# Reading the mutations in a minibinder against a SigE family sigma factor

The target is a SigE family RNA polymerase sigma factor from Nocardioides.

Target sequence: MTDTDDFDHWVAAHWTRLVRTAVLLGCAPSRAEDVVQDALLRCLTKWRHVQRADNREAYVHRILVNAVATAHRPRKFRLVPTADTPDGHRPDDTHDVDTRDAIRRALAALPHDQCQAVVLRHYAHLTEAQMAMVLGVSSGTVKSRLSRAMKALRVDPHLSDLGGTR

Starting binder sequence: MTKEDEKNLILLYNIKDYLKEQYEKLKEELKNLTENNDTSDPKVREIIEEIEIMLFMKLIEKSIIIDKIEEEIEKIKKK

A model of the two together, with the target as the first chain:
Amino acid sequence: MTDTDDFDHWVAAHWTRLVRTAVLLGCAPSRAEDVVQDALLRCLTKWRHVQRADNREAYVHRILVNAVATAHRPRKFRLVPTADTPDGHRPDDTHDVDTRDAIRRALAALPHDQCQAVVLRHYAHLTEAQMAMVLGVSSGTVKSRLSRAMKALRVDPHLSDLGGTR
Amino acid sequence: MTKEDEKNLILLYNIKDYLKEQYEKLKEELKNLTENNDTSDPKVREIIEEIEIMLFMKLIEKSIIIDKIEEEIEKIKKK
């Protein structure tokens, strides 16, 4: 079973990154593992075709991006709000931001296509050519989305205030 | 293009190459951290996640500076 063993080995090596990629793409953290598992089950049924594709990693991430879009729209990340009642989550306390919160807020402030570009390029480590295949756009479109995203992040208040009074 | 502009281009290209090298090192660190972290301990997992986000932030910061350097290079070349 070399094809099944190859899939299992690939999944074991990439699971954590795929789950966190889903969260950064806008999937609710409580749903991310289920979404990734569903995406990987779809990849398993066609794994031989994935191995023969020029870009296995791009194929898997295309399935993941589509699964995140279908399962959870980025407009609302709160699912089952009763699960978490930490007093620090109150809306009136917005002054304390750690690095983890800062990048998530900065990504949430981007247009969806720019957020996708940043996450796929700089977290999932896809090349621009792979991203073109994943997103179904030209390489020029990928480059322009990345450039606009970097310009927006350059002036994003969540990132520029990490060391300041906020 | 002036003599000072030529010196500035050389400097900007050298800084860009240095930052790209640092970016690649950080990318490798992030990849290594996300591989083989199959802990079931929620507290350890949370610490690993915090480090991963910190490394991702550093990659973003390098990319922001590189993009700004590329803009400056293009401005000088268009003079």

Every structure and outcome here is a computed prediction, and none has been tested by experiment.

## 1. What does leucine in place of Phe56 do to the binder's second helix?

This variant ranks worse, so the starting design remains the incumbent. Phe56 lies against the target's Leu24, Ile103, Leu107, His122 and Tyr123, whereas the leucine variant cannot be placed with confidence. Leucine is also hydrophobic, but probably lacks the broad, flat shape this pocket needs.

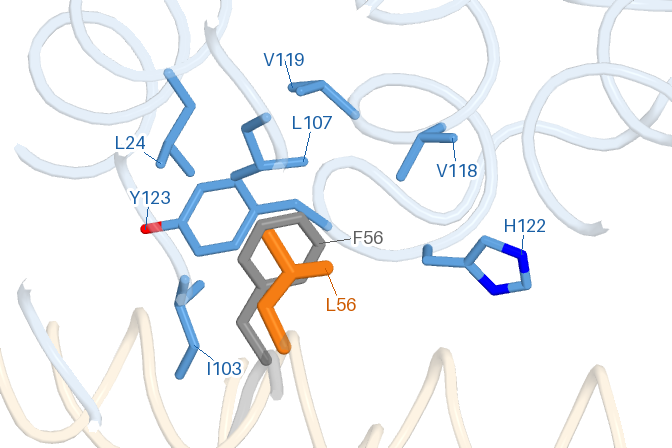
Leucine in place of Phe56, with the old side chain gray, the new one orange, and target residues including Leu24, Ile103 and Tyr123 blue. These views use one predicted model apiece and draw its polar contacts as dashes; the text counts only contacts that most of the models share.

## 2. What follows from leucine in place of Thr34 and phenylalanine in place of Asp67?

The modelled interaction gets stronger, and both mutations enter the incumbent. In the first helix, Thr34 only grazes the target, while leucine rests on its Arg17. In the second, Asp67 touches the target's Met150 and forms a salt bridge with Arg154; phenylalanine gives up that bridge and lies across Ser147, Met150 and Lys151. Covering nonpolar surface may outweigh an exposed charge pair, though either mutation could supply the gain.

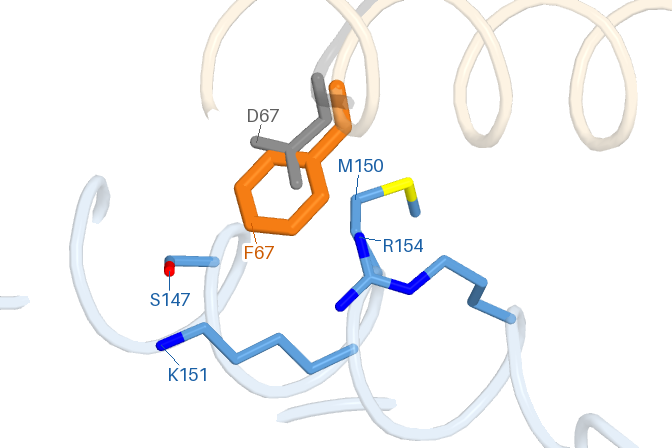
Phenylalanine in place of Asp67, beside target Ser147, Met150, Lys151 and Arg154.

## 3. How about arginine in place of Lys31 and methionine in place of Asn37?

The pair is predicted to be advantageous and is carried forward. Neither position 31, in the first helix, nor position 37, in a loop, holds a steady target contact before or after, so contacts do not explain the improvement.

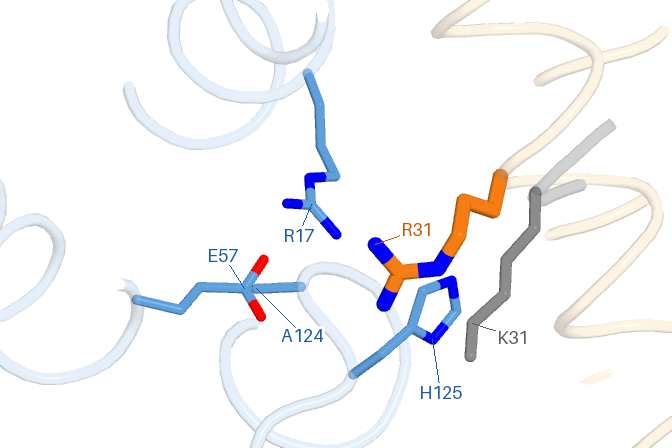
Arginine in place of Lys31, with target Arg17, Ala124 and His125.

## 4. What happens with lysine in place of Ile64 and glycine in place of Phe67?

Together they are predicted to destabilize the complex greatly, and the incumbent stays. In the second helix, Ile64 sits against the target's Met150, Leu153 and Arg154; lysine keeps only Arg154, and glycine loses the surface Phe67 covers. The binder shifts, gaining polar contacts with target Arg121 and His122, while its Phe56 leaves Leu24 and His122. The new bonds apparently cannot repay the lost packing, and glycine may also loosen the helix.

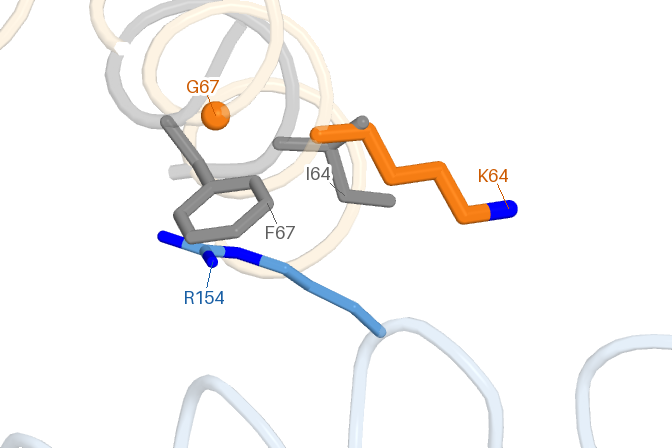
Lysine in place of Ile64 and glycine in place of Phe67 near target Arg154, with the old binder laid onto the new pose.

## 5. Does alanine in place of Leu30 change anything?

It is predicted to stabilize the complex, making this variant the incumbent. Leu30, in the first helix, just brushes the target's His125, and alanine has no steady contact. Elsewhere, binder Glu50 gains a salt bridge with target Arg100. The benefit may be indirect, with the smaller side chain letting the helices settle differently.

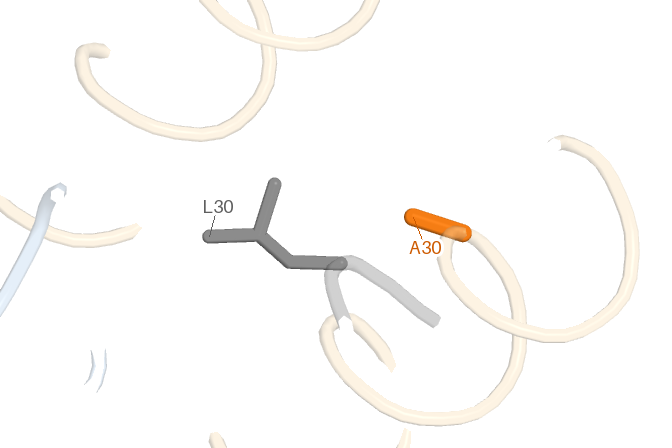
Alanine in place of Leu30, with the old binder laid onto the new pose and no target residue near enough to draw.

## 6. What does asparagine in place of Phe56 bring?

The variant ranks far worse and is dropped. The incumbent's ring fills its pocket, here also reaching target Val118 and Val119, but asparagine leaves no reliable binding arrangement. A small polar amide seems a poor match for these largely nonpolar walls.

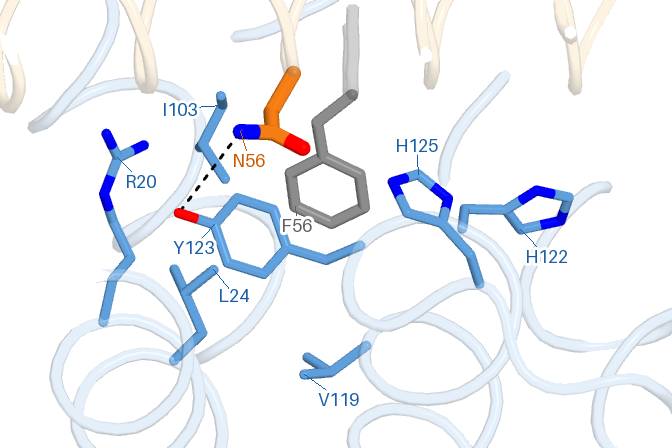
Asparagine in place of Phe56, among target residues including Leu24, Ile103 and Tyr123.

## 7. What about glutamine in place of Ile65 and phenylalanine in place of Lys68?

The modelled interaction gets much weaker, so neither second-helix mutation is kept. Ile65 has no steady target contact, and Lys68 leans on the target's Arg154 despite their like charges. In the variant, glutamine hydrogen-bonds to the backbone of target His122 and touches Tyr123, while phenylalanine meets Val119. These contacts belong to a different binding arrangement, so they do not add to the existing interface.

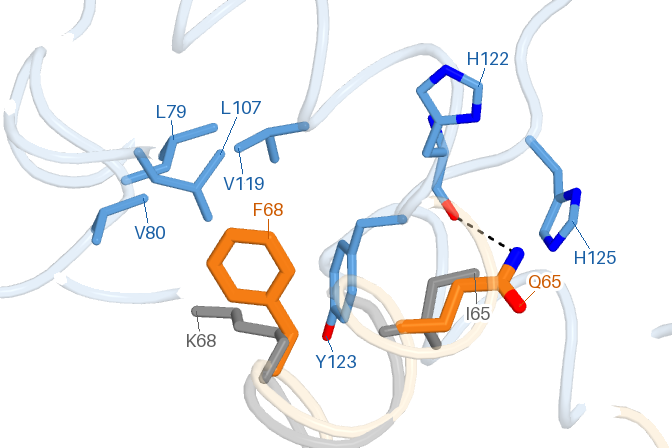
Glutamine in place of Ile65 and phenylalanine in place of Lys68, near target Val119, His122 and Tyr123, with the old binder laid onto the new pose.

## 8. And phenylalanine in place of both Ile53 and Lys68?

This combination is predicted to be very damaging, leaving the incumbent unchanged. Ile53, in the second helix, nestles against the target's Arg20, Thr99 and Arg100. The binder now shifts, and neither new ring holds a steady contact. Extra bulk may disturb the fit, but the two mutations cannot be judged separately.

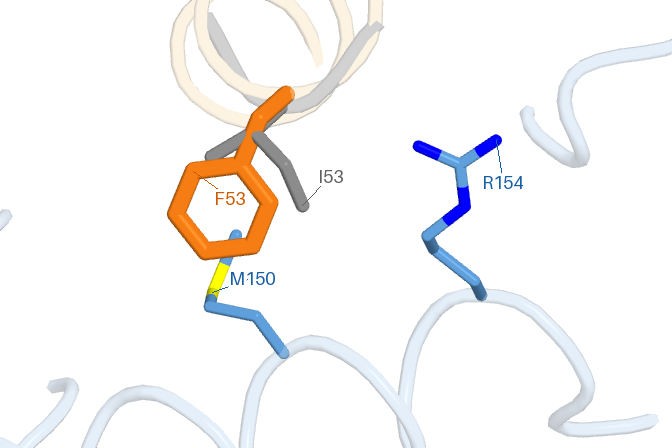
Phenylalanine in place of Ile53, shown with target Met150 and Arg154 and the old binder laid onto the new pose.

## 9. How does the binder fare with tyrosine in place of Ser63 and methionine in place of Ile64?

It ranks far worse, and both second-helix mutations are discarded. Ser63 hydrogen-bonds to the target's His122; tyrosine rests against that residue and bonds to Glu128 instead, still touching Met150. Methionine retains Leu153 and Arg154 but loses Met150. The serine's hydrogen bond, the isoleucine's branched shape, or both may matter.

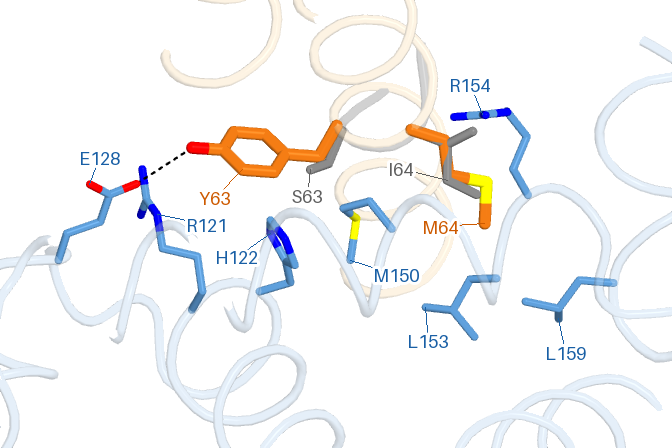
Tyrosine in place of Ser63 and methionine in place of Ile64, near target His122, Glu128, Met150 and Arg154.

## 10. What comes of leucine in place of Phe67 and lysine in place of Glu71?

The modelled interaction gets weaker, so the incumbent stands. Phe67 spans the target's Lys143, Leu146, Ser147 and Met150, while leucine reaches only Met150. Further along the helix, lysine loses Glu71's salt bridge with target Arg154, and the Glu50 bridge disappears too. Reduced coverage and charge reversal are both plausible costs.

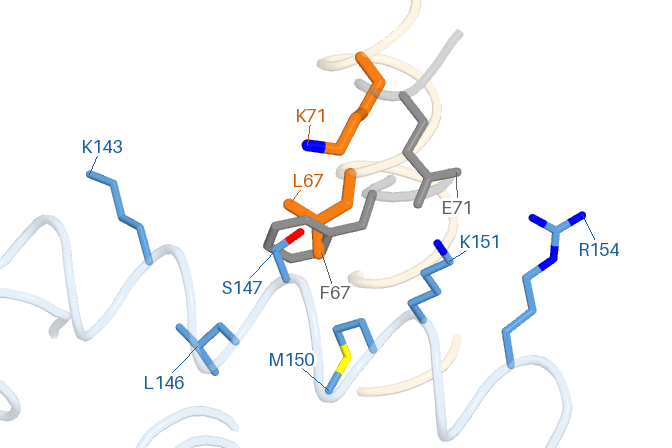
Leucine in place of Phe67 and lysine in place of Glu71, beside target Leu146, Met150 and Arg154.

## 11. What is the effect of aspartate in place of Tyr23 and tryptophan in place of Glu70?

The prediction is a strongly destabilized complex, and the variant is set aside. From the first helix, Tyr23 both rests on and hydrogen-bonds to the target's His122, contacts the short aspartate loses. In the second helix, Glu70 skims target Lys143, and tryptophan finds no steady partner. Losing the tyrosine is the more visible cause, though it is not tested alone.

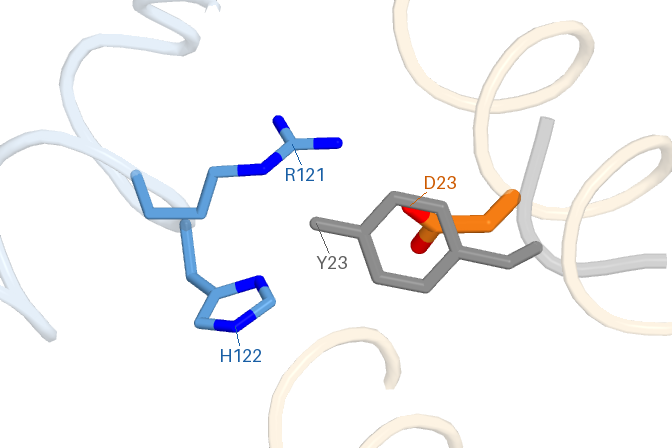
Aspartate in place of Tyr23, near target Arg121 and His122.

## 12. Where do methionine in place of Phe56 and asparagine in place of Ile64 lead?

They are predicted to be damaging and are not retained. Methionine keeps the target's Val118, Val119, His122 and Tyr123 but loses Leu24, Ile103 and Leu107, suggesting a partly filled pocket. Asparagine loses target Leu153. Meanwhile, binder Glu46 takes over Glu50's bridge to Arg100, and Ile53 gains Ile103, evidently without compensating.

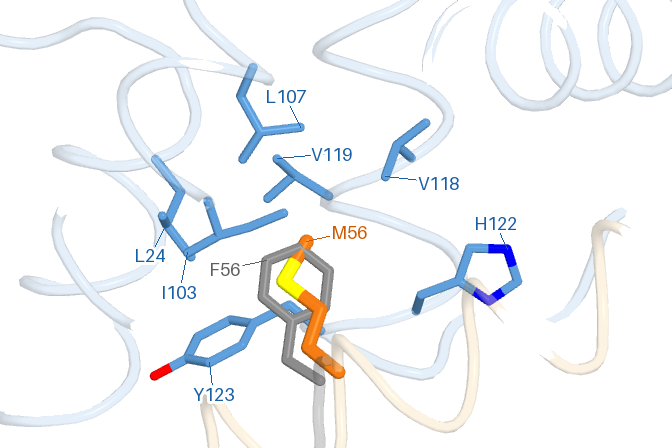
Methionine in place of Phe56, with target residues including Leu24, Val118 and Tyr123.

## 13. What does tryptophan in place of Phe56 do?

It ranks far worse, and phenylalanine stays. The well-defined packing between target Leu24, Ile103 and Tyr123 gives way to an uncertain placement of the binder. Tryptophan is aromatic too, but its fused rings are probably too large.

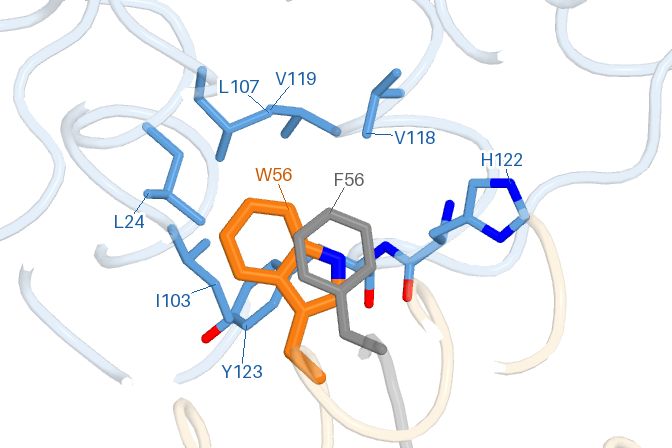
Tryptophan in place of Phe56, amid target residues including Ile103, His122 and Tyr123.

## 14. How do valine in place of Glu52 and leucine in place of Ile60 play out?

A much weaker modelled interaction leaves the incumbent in place. In the second helix, valine trades Glu52's salt bridge with target Arg17 for contact with Tyr123. Leucine keeps Ile60's partner, Val118, and adds His122. Binder Leu34 and Phe67 gain contacts, but Phe56 loses target Leu107 and Val119, and Leu59 loses His122. The lost bridge or the disturbed central packing could be responsible.

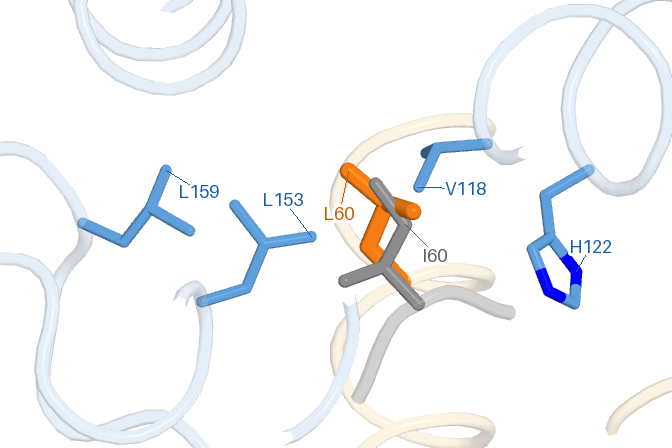
Leucine in place of Ile60, near target Val118, His122 and Leu153.

## 15. What about alanine in place of Leu59 and methionine in place of Lys68?

These second-helix mutations are predicted to be highly damaging, and neither is adopted. Leu59 presses on the target's His122, which alanine scarcely reaches. Methionine still touches target Arg154 and removes the like-charge pairing, yet any relief is insufficient. The thinner packing around His122 is a possible cause.

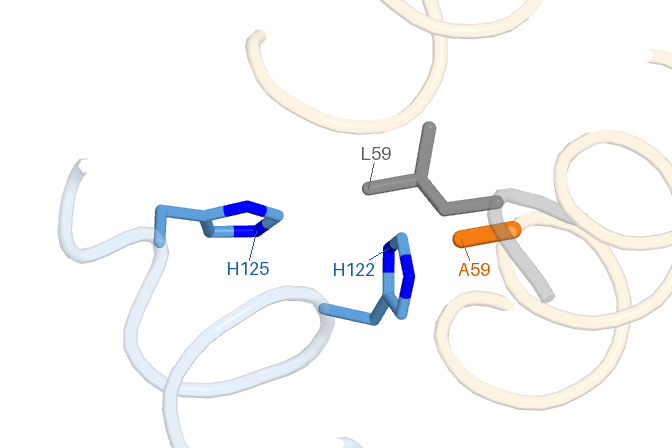
Alanine in place of Leu59, beside target His122 and His125.

## 16. What results from tyrosine in place of Phe56 and tryptophan in place of Glu71?

The variant ranks far worse and does not replace the incumbent. Where Phe56 fills the pocket and Glu71 pairs with target Arg154, there is now no trustworthy arrangement to inspect. Tyrosine's hydroxyl may fit poorly, and tryptophan cannot form the salt bridge, but their effects are inseparable here.

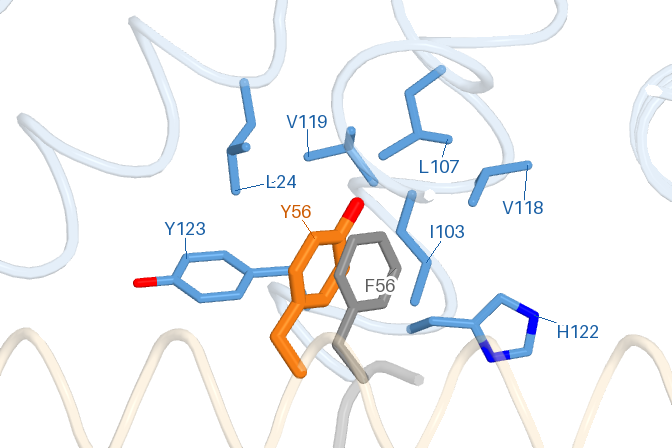
Tyrosine in place of Phe56, among target residues including Leu24, Val119 and Tyr123.

## The best design and what the target wants

Variant 5 is the best overall, ranking far better than the start with a confidently predicted interface. It carries Ala30, Arg31, Leu34, Met37 and Phe67.

Final binder sequence: MTKEDEKNLILLYNIKDYLKEQYEKLKEEARNLLENMDTSDPKVREIIEEIEIMLFMKLIEKSIIIFKIEEEIEKIKKK

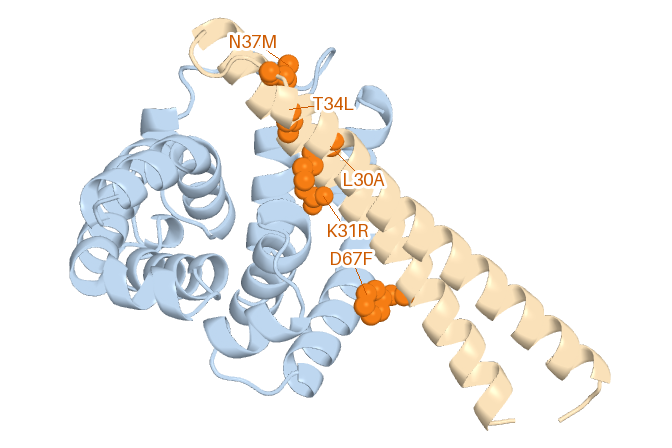
The final complex, with the target pale blue, the binder pale orange, and side chains that differ from the start as orange spheres.

The predictions favor a hydrophobic stripe along the binder's second helix, centered on phenylalanine at 56 in the pocket lined by target Leu24, Ile103, Leu107, Val118, Val119, His122 and Tyr123. Every replacement tried there ranks worse, whether smaller, larger or more polar. Binder Ile53, Met57 and Ile60 extend the stripe, and Ile64 and the Phe67 ring cover the surface around target Met150.

Around target His122, the predictions favor binder Tyr23 and Ser63 for hydrogen bonds and Leu59 for packing. They also favor glutamates at 49, 50, 52 and 71, facing target Arg20, Arg100, Arg17 and Arg154 respectively. Outside position 56, most of this evidence comes from paired mutations or contacts alone and is less certain.

The predictions argue against polar residues in the stripe, reversing the charge facing Arg154, and adding bulk or new contacts at the expense of the central fit.